User: The target is the cell envelope integrity TolA C-terminal domain-containing protein from Pantoea: MKKTLTFICLILLAGCQTHTKQTPGKALSFPTALEIKNQCESETPQQVGSRELHVWMCQSVTAIESRFFDADKYQGKTCDIVITQPLGMQPTNVNAEGGDPALCTVALEATEQAINSGTFPMRPATLKDKFILHFAPEGG

The starting nanobody, numbered sequentially along its chain, is: EVQLVESGGGLVQAGGSLRLFCAASGFTISGQRMAWLRQAPGKRREWVALIYGRAITFYADSVKDRFTISRDNAKNTVSLQMNSLKPEDTAIYFCARDEGSSGPLWGQGTQVTVSS

Reply: The structures and outcomes described here are a model's predictions, unverified by measurement.

User: What does Y52L do in the binder's CDR2?

Reply: It is computed to be strongly unfavorable. The tyrosine lies against M57, C58 and V61 on a target helix, and with leucine the model finds no reliable binding mode. This patch probably needs the breadth of an aromatic ring.

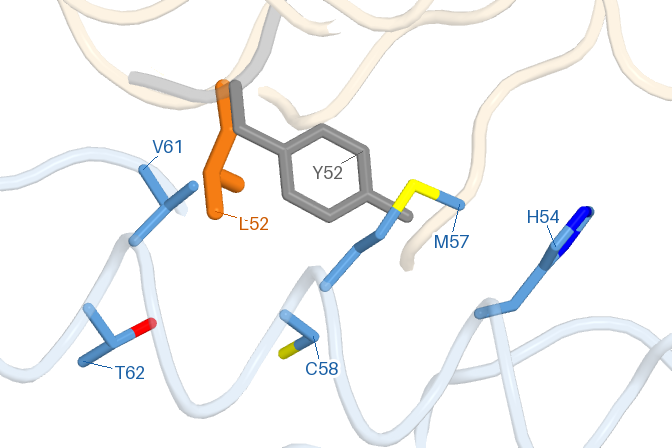
Y52L near target M57, C58 and V61, with the old side chain gray, the new one orange and the target's residues blue. Only one of the repeated predictions is pictured each time, with dashes for its possible hydrogen bonds; the discussion ignores those that don't recur across predictions.

User: And R54Q, in the same loop?

Reply: The computed effect is neutral. Glutamine keeps arginine's hydrogen bonds to target E65 and F68, loses the backbone bond to E138, and packs against F68 and A71 instead of E65. The positive charge seems dispensable, and the starting design remains the reference.

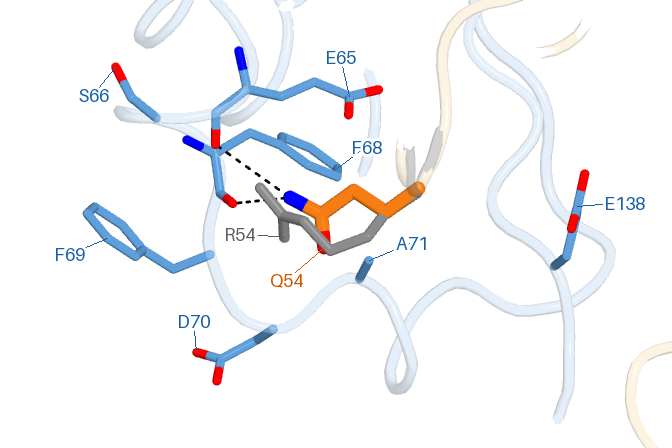
R54Q beside target E65, F68, A71 and E138.

User: What about D98F+S101R in CDR3?

Reply: The pair makes no appreciable computed difference and is not kept. F98 rests against target E43 and H54, where aspartate only grazed the surface, while R101, like serine, hardly reaches target S42. Contacts elsewhere come and go, perhaps cancelling any gain.

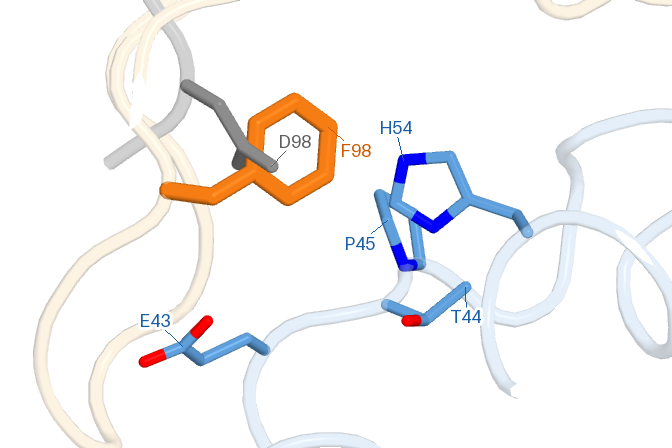
D98F with target E43, P45 and H54.

User: How does I56N fare in CDR2?

Reply: It is computed to be highly unfavorable. Isoleucine sits among target V61, I64, E65 and F135, between a helix and a strand. The variant cannot be placed with confidence, plausibly because a polar amide is poorly suited to this largely hydrophobic site.

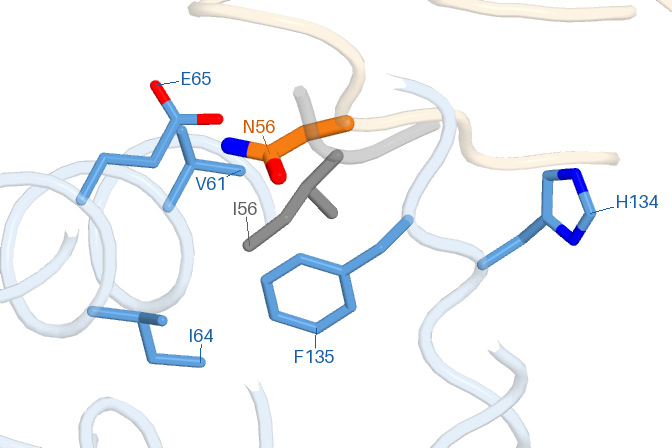
I56N, laid onto the earlier design's pose, among target V61, I64, E65 and F135.

User: What happens with F58S, further along CDR2?

Reply: The computed result is unfavorable. The binder's phenylalanine covers target W56, M57, V61 and L133, and with serine the docking becomes uncertain. A small polar side chain presumably leaves that nonpolar surface exposed.

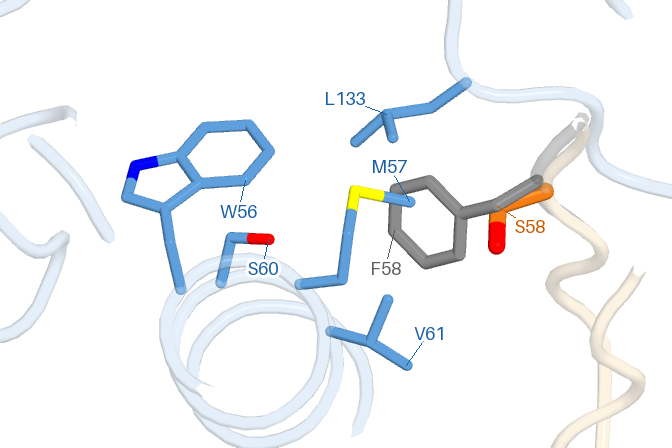
F58S near target W56, M57, V61 and L133.

User: And G53I+R54Y?

Reply: Together they are computed to be strongly unfavorable. Binder G53 only brushes target E65 and E138, while R54 hydrogen-bonds to both, and the variant has no dependable pose. Replacing glycine with a branched residue may strain the loop, but the substitutions cannot be judged separately.

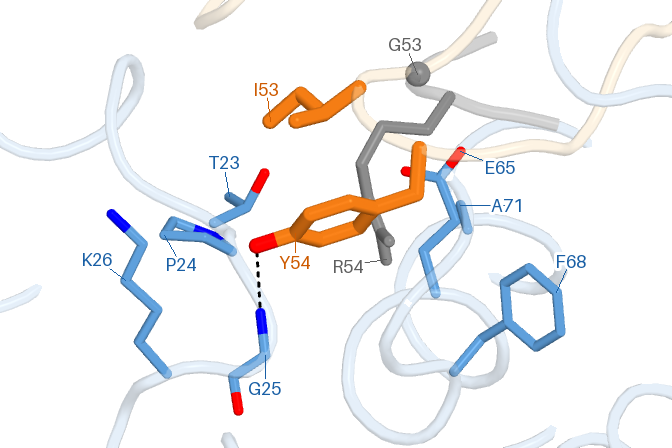
G53I+R54Y with target E65, F68 and A71.

User: What does A55I+P104I do?

Reply: This variant is computed to be favorable and becomes the reference. In CDR2, I55 keeps alanine's backbone bonds to target E65 and A136 and extends its packing from F68 and P137 to E65, A71 and F135. Binder N73 also gains a hydrogen bond to target E138, though R54 loses some contact. CDR3 position 104 makes no lasting contact either way, so better filling at 55 is the likelier cause, although it is not isolated.

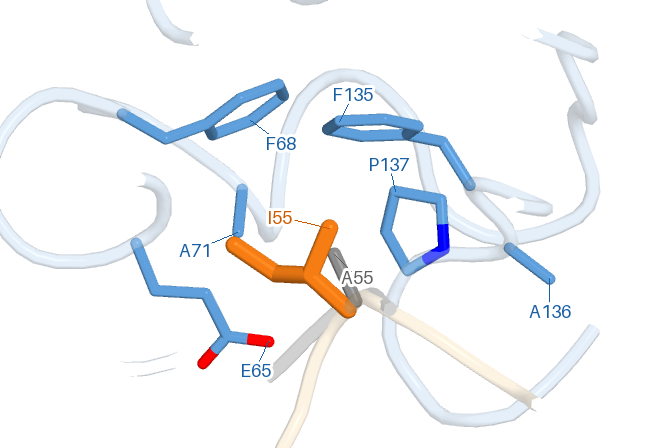
A55I among target F68, A71, F135 and P137.

User: How about D98L+G100I in CDR3?

Reply: It is computed to be unfavorable. Leucine meets target P45 just as aspartate does, and I100 packs against target S42 and E43, which glycine scarcely contacts. The added packing does not explain the result, though losing glycine's flexibility might.

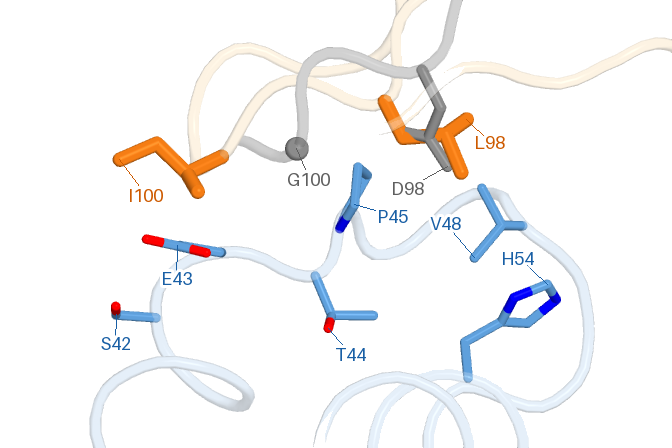
D98L+G100I near target S42, E43 and P45.

User: And R33W+R54L+F58K+Y59W, across CDR1 and CDR2?

Reply: The combination is computed to be very unfavorable, with no trustworthy pose. In the reference, R33 skims target E43 and P45, R54 bonds to E138 through its backbone, F58 covers W56, M57 and V61, and Y59 leans on H134. Putting a charged lysine on the hydrophobic patch is a likely culprit given F58S, but the others may contribute.

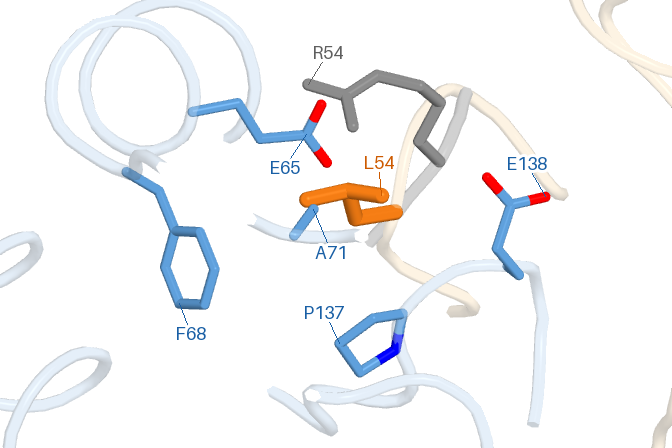
R54L, laid onto the earlier design's pose, near target E65, F68 and E138.

User: What does S101R do by itself?

Reply: On this reference it is computed to be favorable, and it is carried forward. Serine only skirts the target's S42, E43 and P45. Arginine packs against S42 and hydrogen-bonds to its backbone, so its length and donor groups probably help anchor CDR3.

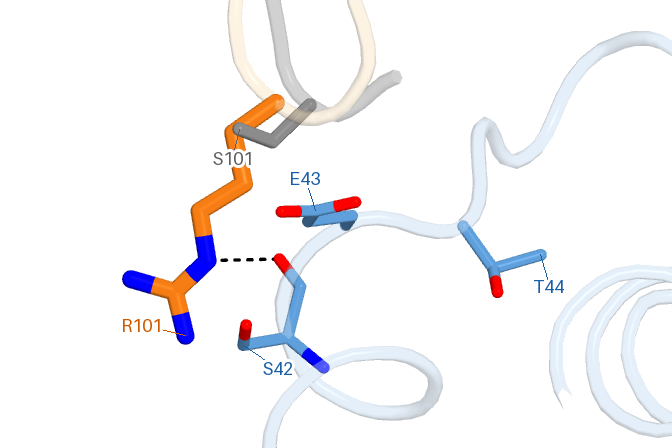
S101R beside target S42, E43 and T44.

User: And adding D98F to that?

Reply: This is computed to be favorable and gives a new reference. The aspartate has no persistent contact here, whereas the ring packs against target P45 and H54. Binder R71 also gains a salt bridge to target E138, while some packing elsewhere is lost. D98F+S101R was neutral in the starting design, so the benefit apparently depends on the surrounding sequence.

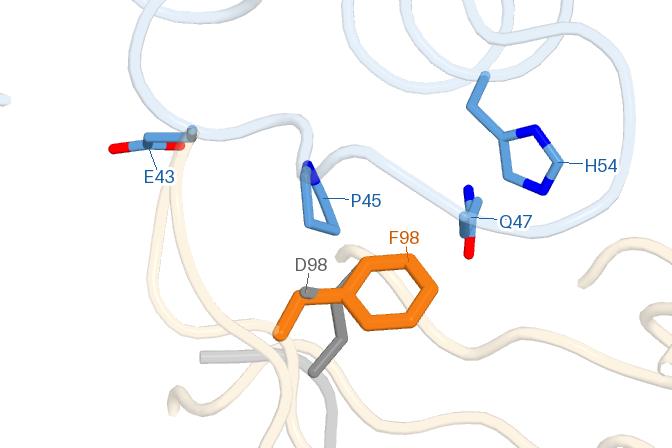
D98F near target E43, P45, Q47 and H54.

User: What comes of R33N+I55A+T57I+F98D?

Reply: The set is computed to be unfavorable. N33 loses arginine's salt bridge to target E43, and A55 gives up packing on target E65, A71 and F135. D98 hydrogen-bonds to target H54 but leaves P45, while I57 keeps its backbone bond to target H134 and adds packing there. The pose shifts, and binder R71 and R101 lose polar contacts. The losses seem to outweigh the gains, with no single substitution isolated.

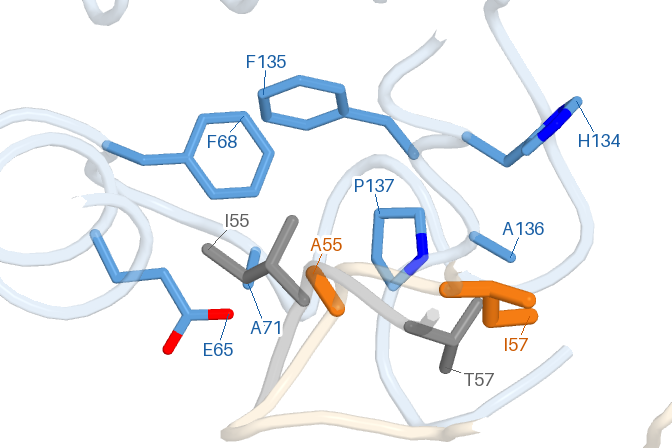
I55A+T57I with target F68, H134, F135 and P137.

User: What about R101G?

Reply: Its computed effect is strongly unfavorable. In the reference, R101 hydrogen-bonds to the backbone of target E41 and makes backbone-to-backbone bonds with S42 and Q46. Glycine retains only the S42 bond, and binder F58 and Y59 lose some packing too. Arginine appears to steady the interface despite lying near the target's positively charged R51.

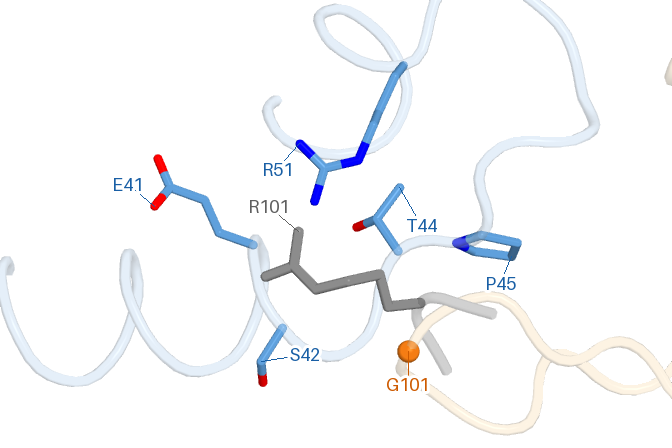
R101G near target E41, S42 and R51.

User: How does R33K+Y52F+R54F+I55L fare?

Reply: It is computed to be favorable and takes over as the reference. K33 preserves the salt bridge to target E43, though it no longer touches C58. F52 covers the same helix residues as tyrosine, suggesting the hydroxyl is unnecessary. F54 keeps the backbone bonds and adds packing against target E65, A71 and E138, while L55 holds isoleucine's contacts except A71. The new ring at 54 could explain the gain, but credit belongs to the set.

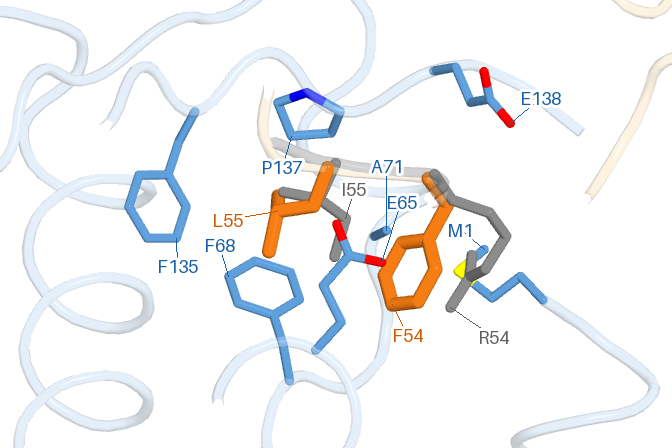
R54F+I55L among target E65, F68, A71, F135 and E138.

User: And L50I in CDR2?

Reply: This substitution is computed to be unfavorable. Leucine packs against target H54 and M57, which isoleucine hardly reaches, and binder F54 loses its packing on target E138. With size unchanged, branching closer to the backbone probably spoils the fit.

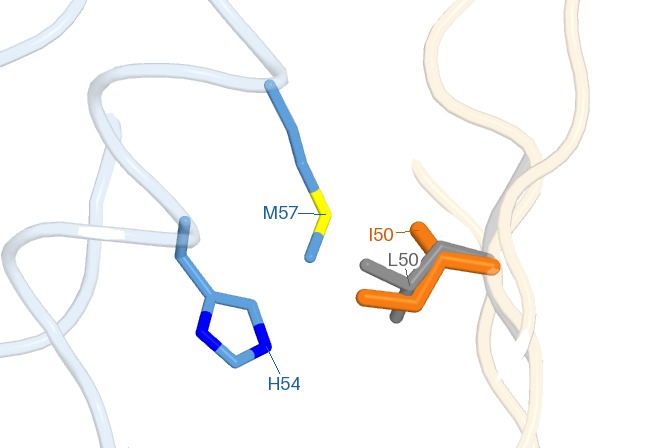
L50I beside target H54 and M57.

User: What about K33R+F54Y+L55S+I56T?

Reply: The computed outcome is strongly unfavorable, and the model cannot settle on a binding mode. Arginine at 33 has already paired with target E43, so suspicion falls on CDR2. Serine and threonine replace hydrophobic residues that pack around target V61, I64, F68 and F135, echoing I56N. Tyrosine at 54 also appeared in an earlier unfavorable combination, so it cannot be cleared.

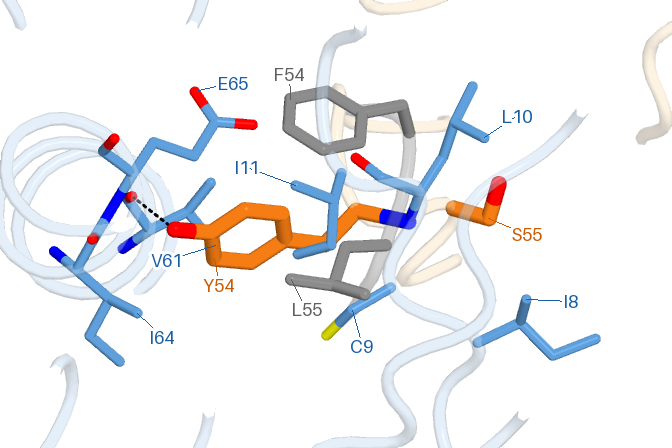
F54Y+L55S with target V61, I64 and E65.

User: And R101W?

Reply: It is computed to be unfavorable. Tryptophan keeps the backbone bonds to target S42 and Q46 and packs against Q46 and R51, but loses the hydrogen bond to E41. Bulk alone does not seem to replace arginine's polar reach.

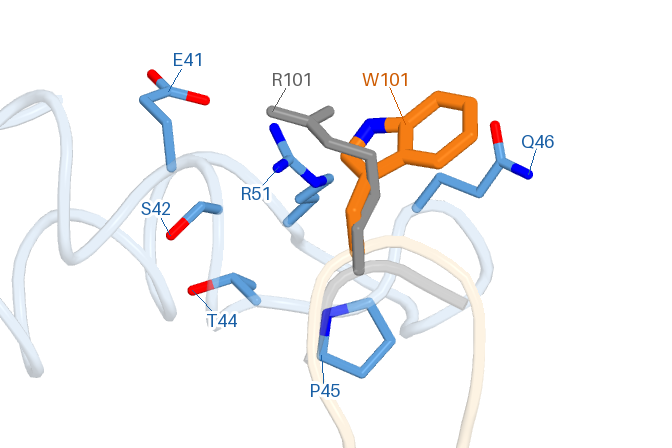
R101W near target E41, S42, Q46 and R51.

User: Which design comes out best, and what does this target want?

Reply: The best carries R33K+Y52F+R54F+A55L+D98F+S101R+P104I and is computed to be far more favorable than the start, with a confidently modelled interface: EVQLVESGGGLVQAGGSLRLFCAASGFTISGQKMAWLRQAPGKRREWVALIFGFLITFYADSVKDRFTISRDNAKNTVSLQMNSLKPEDTAIYFCARFEGRSGILWGQGTQVTVSS

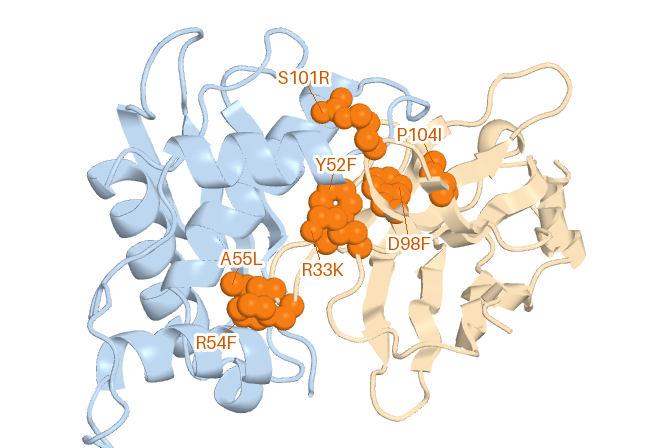
The whole final complex, with the target pale blue, the binder pale orange and side chains that differ from the start as orange spheres.

The predictions favor a hydrophobic CDR2 at the heart of the interface. That means leucine at binder position 50 against target H54 and M57, aromatic rings at 52 and 58 over the helix around M57 and V61, and isoleucine at 56 beside I64 and F135. Leucine or isoleucine at 55 and phenylalanine at 54 also fit, though their support comes from combined substitutions. The backbone of binder residues 54 to 57 supplies hydrogen bonds to target E65, H134, A136 and E138.

Around this core, the predictions favor lysine or arginine at 33 facing target E43, phenylalanine at 98 against P45 and H54, and arginine at 101 reaching the backbone near E41 and S42. They disfavor polar replacements at 56 or 58, leucine at 52, isoleucine at 50, and glycine or tryptophan at 101. Replacing binder G53 or G100 also looks risky, although each was changed only alongside another residue.